# Mutating a minibinder against an acyl carrier protein

The target was an acyl carrier protein from Sphingomonas.

Target sequence: MKSDAEILSDLQPIFDDIFGDESVTLSAETTSDDVATWDSVAHVSLIVGVEKQFDIMFDPDEIMEMENVGALIEAIQTKTANGG

Starting binder: SRAAEALSRLISLLKQEPQSPEMRDLISVLERMRDRPGGVSKDQILDVQPEYRDVIKRALNNPEILKAFYEVAREAN

Modelled complex:
């Protein structure tokens, strides 16, 4: 099971690819309010990138309910622990 | 083919939304992606021209369209 720090480290390049110069250094508290270009299209791109990076699948209903990066980390940990 | 099927579903849902010049142009682009040889590219789906981004964002407020868009992005190469 990956730690919060390991997952944050893995997420950073995904964010950087999507947001470019407008990307931020991630923390568990990071939200879409912190990144001007983090709209629904970018969010889908992020989720798909995460799914491929961690070899997991999110439920479509849950992908828009993530309040911050911390919620994303918890979801990754849960789905990775269940299958891997 | 899964990507093409997901894209056909997305296109069908978009045609049911209020139409605008931007929406019609977006639908035409998506139909060309679906019909071209070599399959649907993730980069093309997710890197949609900025002029279409607002119409897509509005359409994604519809949960059925959001799910279809996500399925296309997941299934694309």
């Amino acid at each position: 099971m990956k730690s919060d720090a390991e997952i944050l480290s893995d997420l950073q390049p995904i964010f950087d690819d999507i947001f470019g110069d407008e990307s931020v250094t991630l923390s568990a508290e990071t939200t879409s309010d912190d990144v001007a270009t983090w709209d629904s299209v970018a969010h889908v791109s992020l989720i798909v990138g995460v799914e491929k990076q961690f070899d997991i699948m999110f439920d479509p209903d849950e992908i828009m309910e993530m309040e911050n990066v911390g919620a994303l980390i918890e979801a990754i940990q849960t789905k990775t622990a269940n299958g891997g | 083919s899964r990507a093409a099927e997901a894209l056909s579903r997305l296109i069908s849902l978009l045609k049911q939304e209020p139409q605008s010049p931007e929406m019609r142009d977006l639908i035409s682009v998506l139909e060309r992606m679906r019909d071209r040889p070599g399959g649907v590219s993730k980069d093309q789906i997710l890197d949609v021209q900025p002029e279409y981004r607002d119409v897509i964002k509005r359409a994604l407020n519809n949960p059925e369209i959001l799910k279809a868009f996500y399925e296309v992005a997941r299934e694309a190469n």

Every structure and binding effect described here was a computational prediction, not a measurement.

## 1. R74H

With R74H, the complex seemed more loosely bound in the model, so the starting design stayed the parent. R74, on binder helix 4, had formed a salt bridge with target E51, packed against target M57 and hydrogen-bonded to the backbone of target F58. Histidine, shorter and mostly neutral, kept the packing and a hydrogen bond to E51, but lost the salt bridge and backbone bond. Salt bridges from binder K57 and K67 also disappeared.

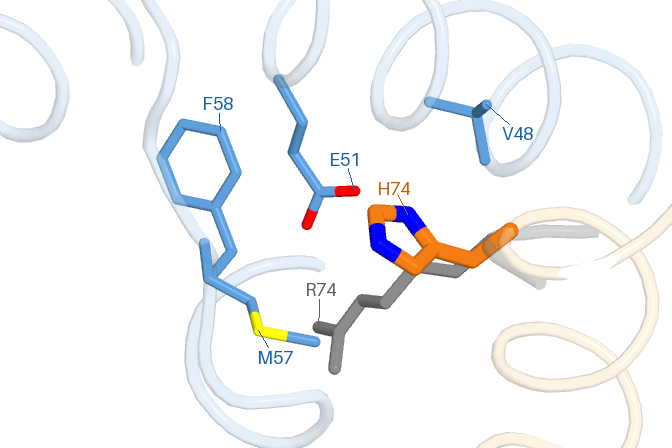
R74H beside target E51, M57 and F58, with the old side chain gray, the new one orange and target residues blue. Throughout, dashed lines are the polar contacts of just the one model drawn; the discussion ignores those that don't recur across predictions.

## 2. L66Y

The L66Y mutant was predicted to be a tighter binder and became the parent. On helix 4, leucine had reached only target M64, whereas tyrosine also covered target V44 and I63. Binder P63 settled against M64 as well. The broad ring probably buried more of this hydrophobic patch.

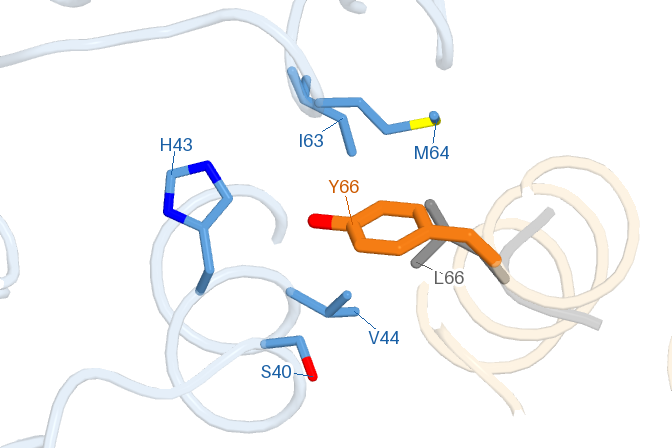
L66Y with target V44, I63 and M64.

## 3. F69Y

F69Y versus the parent: predicted binding was about the same, and the mutation was not kept. Either ring on helix 4 packed against target V44, and the added hydroxyl found no target partner. Binder P63 lost its contact with target M64 at no evident cost.

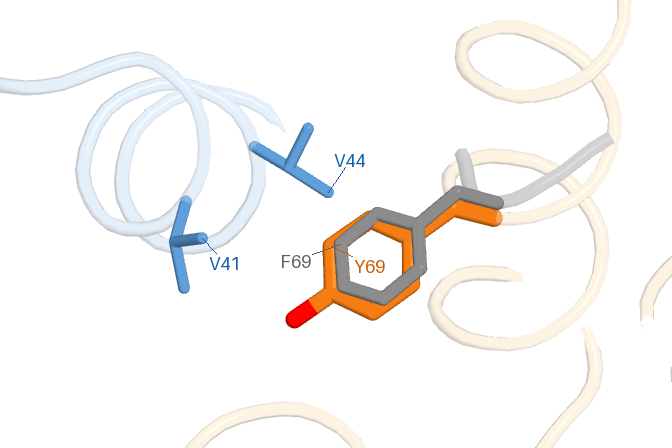
F69Y with target V41 and V44.

## 4. L46N, Y66H and A73K

With L46N, Y66H and A73K, the modelled complex seemed looser, and the parent stood. On helix 3, N46 gave up leucine's packing against target S45, while on helix 4, H66 lost target V44. K73 reached further than alanine, packing against V44 and S45 and hydrogen-bonding to S45. The losses apparently outweighed the gains, though this mutant could not separate them.

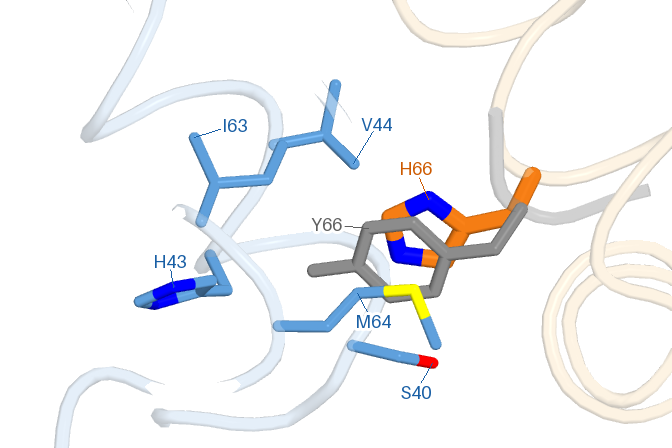
Y66H with target V44, I63 and M64.

## 5. Q16R

Q16R gave a binder predicted to be about as tight as the parent, and was set aside. Neither side chain at this helix 1 position made lasting contact with the target, so the new charge had no partner there.

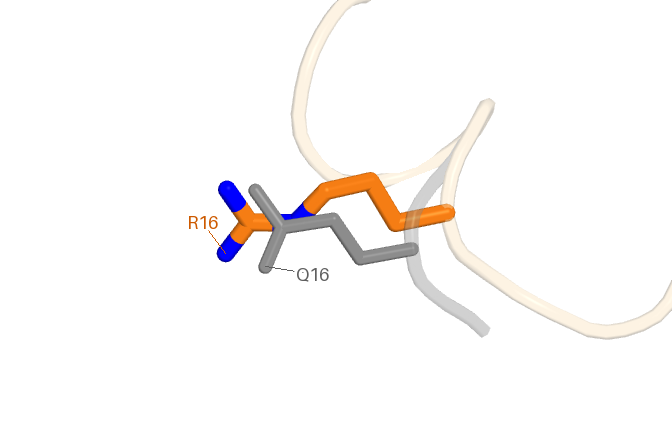
Q16R, with no target residue near enough to draw.

## 6. F69I

F69I versus the parent: the mutant was predicted to bind far more weakly and was dropped. Isoleucine only grazed target V44, against which phenylalanine had packed. Since tyrosine had been tolerated, this position probably needed the reach and flat face of a ring, beyond simple hydrophobicity.

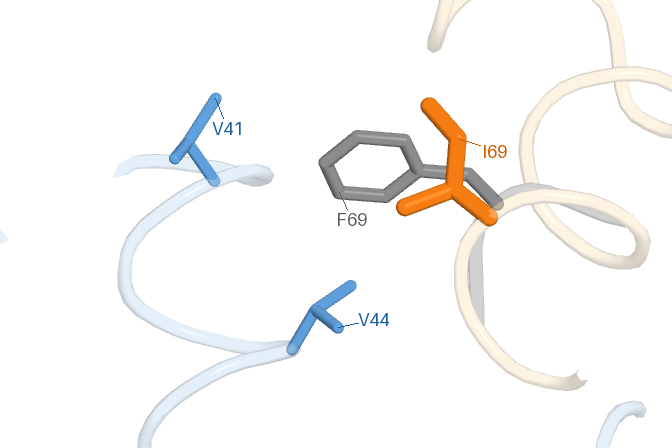
F69I with target V41 and V44.

## 7. R74F

With R74F, the complex seemed far more loosely bound in the prediction, and the parent stayed. The mutant could not be placed reliably on the target, so its contacts were unknown. Phenylalanine has neither charge nor side-chain hydrogen-bond donors, so it presumably could not replace arginine at target E51 and the F58 backbone.

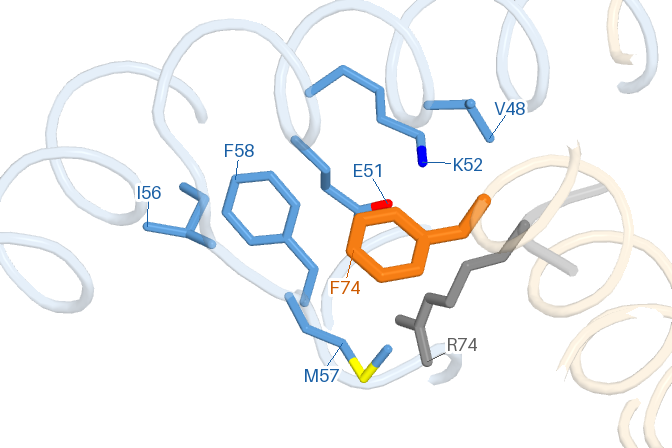
R74F with target E51, M57 and F58.

## 8. L60M

L60M produced a tighter predicted binder, which became the parent. Leucine on helix 3 had packed against target S40 and V41, while methionine held only S40. The contacts did not explain the gain, though an unbranched, flexible chain may have fitted more comfortably.

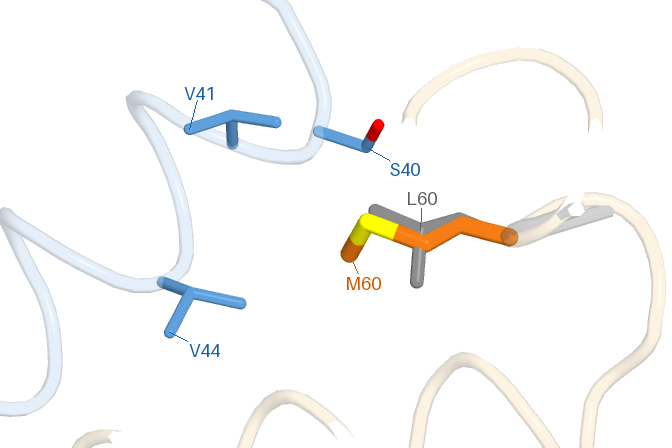
L60M with target S40, V41 and V44.

## 9. Y66H

Y66H versus the parent: computed binding was weaker, so tyrosine stayed. Histidine kept target M64 but lost target V44 and I63, and the salt bridge from binder R74 to target E51 also went. The smaller, more polar ring probably covered the patch poorly, which may also have hurt mutant 4.

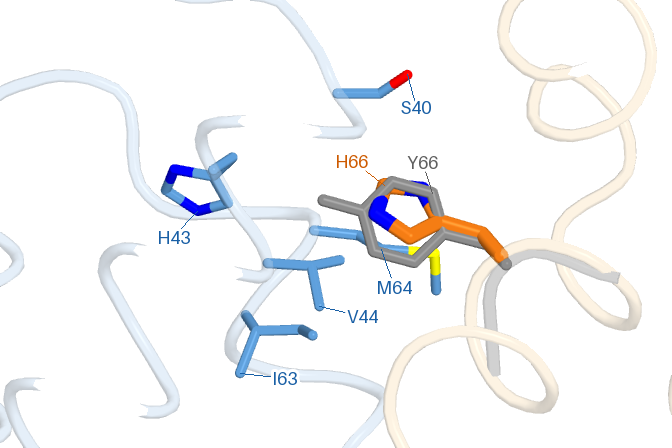
Y66H with target V44, I63 and M64.

## 10. N77S

With N77S, the modelled complex seemed just as tightly bound, and the parent was retained. This swap exchanged small polar residues at the binder's C-terminus, where neither engaged the target consistently.

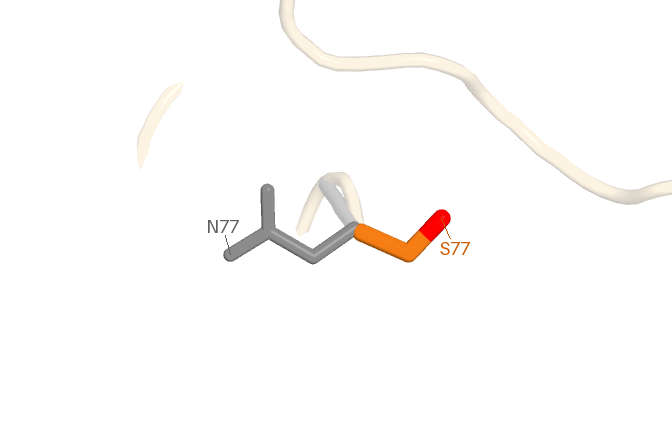
N77S, with no target residue close enough to show.

## 11. M60F

The M60F mutant was predicted to be a much looser binder and was discarded. Yet phenylalanine kept target S40 and added target V41, which binder I56 now touched too. A rigid, bulky ring may have strained the fit. As with L60M, more contacts did not mean better predicted binding.

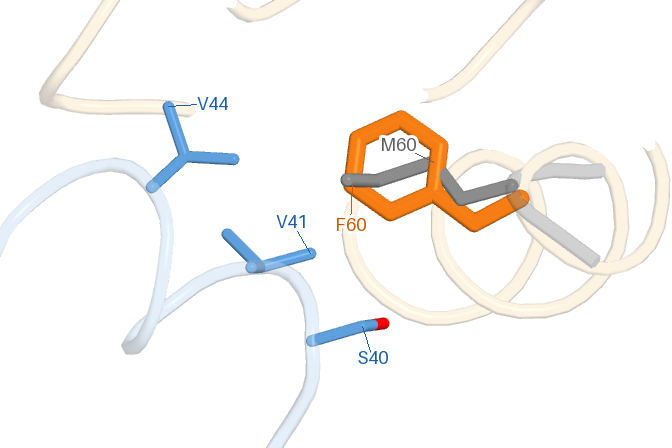
M60F with target S40, V41 and V44.

## 12. K42R

K42R versus the parent: they were predicted to bind about equally, and lysine stayed. On helix 3, arginine packed against target V48, which lysine had only brushed, but brought its positive charge near target K52. Packing and repulsion may have cancelled.

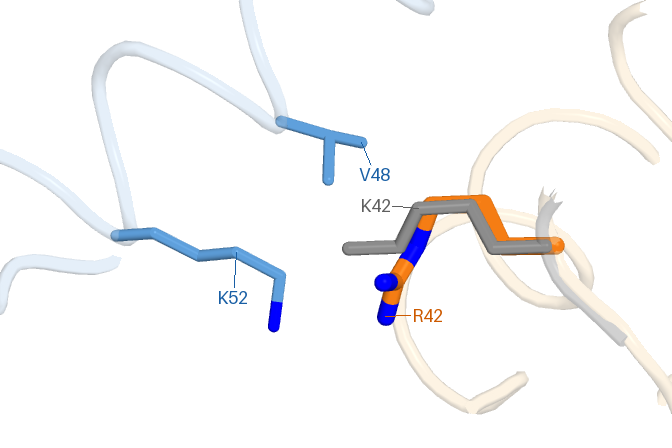
K42R with target V48 and K52.

## 13. R53G, K67R and R74K

With R53G, K67R and R74K, the computed complex seemed far looser, leaving the parent in place. On helix 3, G53 lost arginine's salt bridge to target D39 and its packing against target V41. On helix 4, R67 kept target P60 and the salt bridge to target D61, but lost target M64. K74 retained the charge yet hardly reached target E51, M57 or F58. The losses at 53 and 74 were both plausible causes, but neither was isolated.

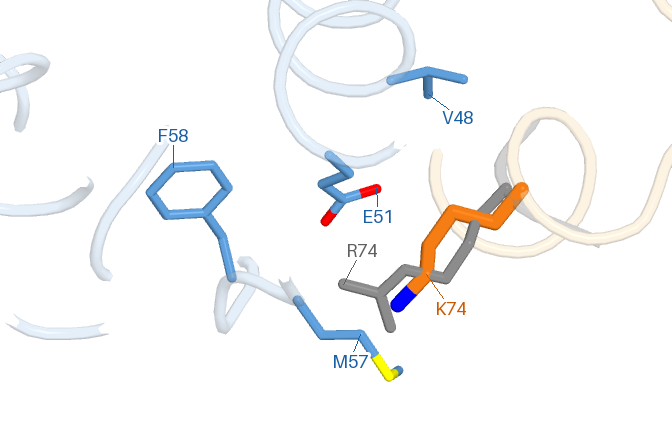
R74K with target V48, E51, M57 and F58.

## 14. K42H, R53E and R74Q

K42H, R53E and R74Q together gave a looser predicted binder, which was not kept. H42 packed against target V48. E53 replaced the salt bridge to target D39 with a like-charge encounter. Q74 kept target M57 and hydrogen-bonded to target E51 and the F58 backbone, but could form no salt bridge. Poorer charge pairing probably contributed, at either site or both.

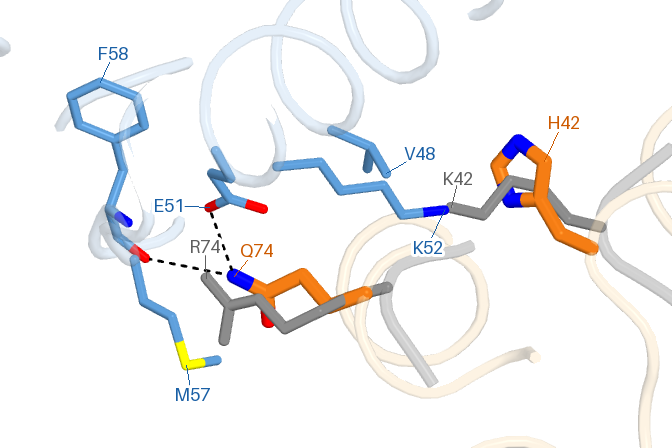
R74Q and K42H with target V48, E51, K52, M57 and F58.

## 15. Y70R

Y70R versus the parent: the mutant was predicted to bind far more weakly and was abandoned. Y70, on helix 4, had packed against target V44, I47, V48, E51, P60 and I63 while hydrogen-bonding to E51 and the F58 backbone. With arginine, no trustworthy bound arrangement emerged. A flexible, charged chain probably suited this largely hydrophobic site poorly.

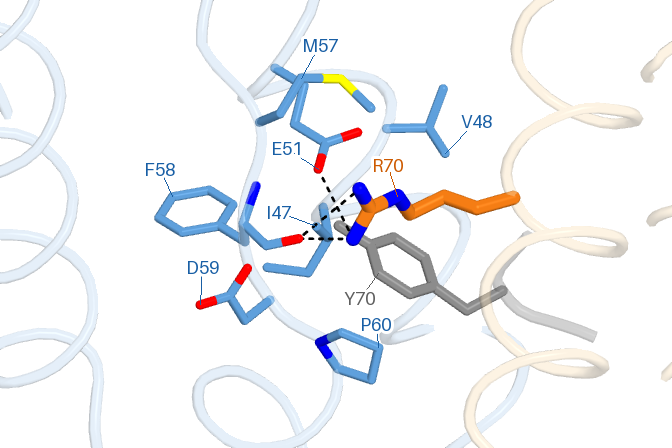
Y70R with target I47, V48, E51, F58 and P60.

## 16. L46Y

With L46Y, the modelled complex seemed about as tightly bound, and leucine stayed. Tyrosine lost leucine's packing against target S45 and gained nothing lasting, suggesting that this contact mattered little.

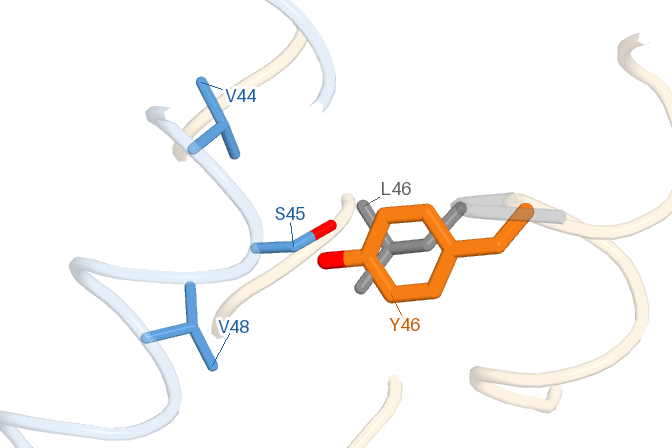
L46Y with target V44, S45 and V48.

## 17. K15R, P50V and F69Y

K15R, P50V and F69Y together gave a tighter predicted binder, which became the parent. Positions 15 and 50 had no stable target contacts before or after, and Y69 kept target V44 but lost target V41. Binder Q49 and I56 now packed against V41, and Q49 hydrogen-bonded to target S45, which binder L46 released. Removing a proline may have let helix 3 settle differently. However, only F69Y had been tried alone, with little effect on an earlier parent, so no single mutation could be credited.

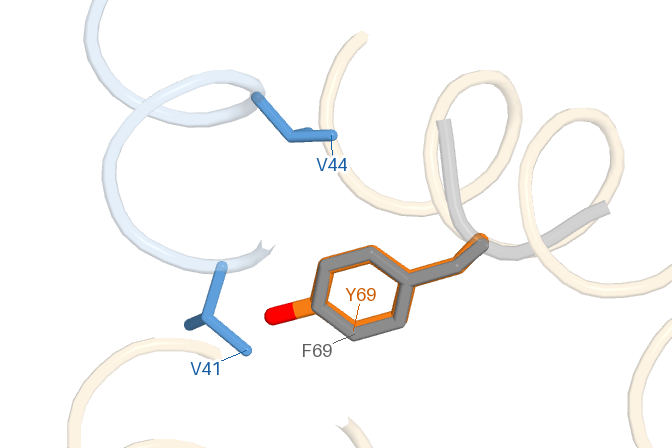
F69Y with target V41 and V44.

## 18. S8A, Y66L and Y69F

S8A, Y66L and Y69F versus the parent: predicted binding was far weaker, and none was kept. Position 8, on helix 1, stayed out of the interface. L66 held target V44 and M64 but lost target S40 and I63, while F69 only skimmed V44. Binder R74 lost its salt bridge to target E51. Mutants 2 and 3 pointed to Y66L as the likeliest contributor, though it was not isolated here.

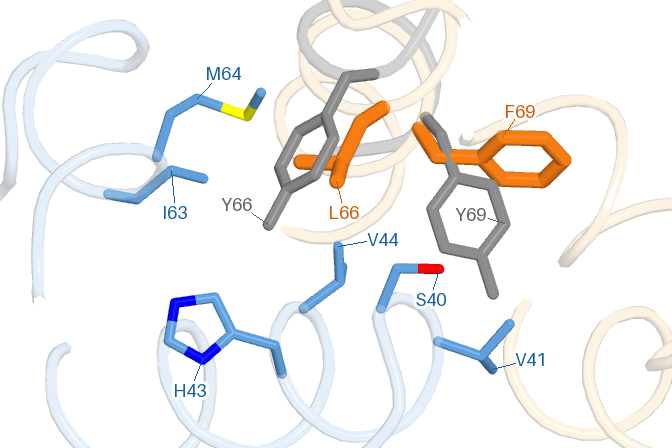
Y66L and Y69F with target S40, V44, I63 and M64.

## What the predictions favored

The best design was mutant 17, carrying K15R, P50V, L60M, L66Y and F69Y. It was predicted to bind far more tightly than the start, through a confidently modelled interface.

Final binder: SRAAEALSRLISLLRQEPQSPEMRDLISVLERMRDRPGGVSKDQILDVQVEYRDVIKRAMNNPEIYKAYYEVAREAN

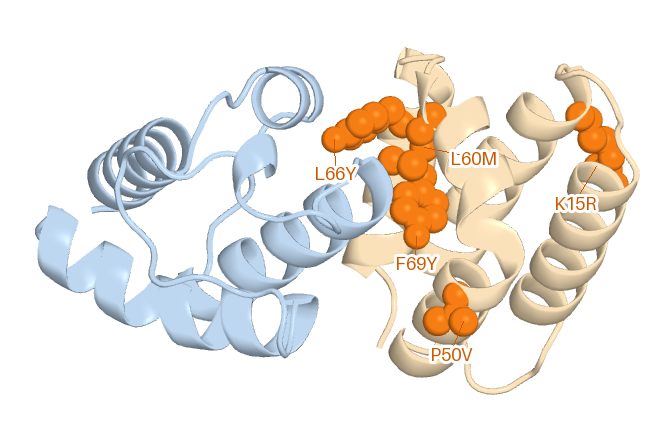
The final complex, with the target pale blue, the binder pale orange and side chains that differ from the start as orange spheres.

Binder helices 3 and 4 carried the interface. The predictions favored aromatic side chains over the target's hydrophobic surface: Y66 across V44, I63 and M64, phenylalanine or tyrosine at 69 against V44, and Y70 combining broad packing with hydrogen bonds to E51 and the F58 backbone. Beside target S40 and V41, flexible methionine was preferred at binder position 60.

Around that core, positive side chains met target acids. Binder R74 paired with E51 while also reaching the F58 backbone, and no replacement tried matched it. Binder R53 and K57 paired with D39, and binder K67 with D61, although these positions were never tested singly.

The predictions argued against leucine or histidine at binder position 66, isoleucine at 69, arginine at 70 and phenylalanine at 60. They also disfavored losing R74 and, less certainly, R53. Single swaps at binder positions 16, 42, 46 and 77 made little predicted difference.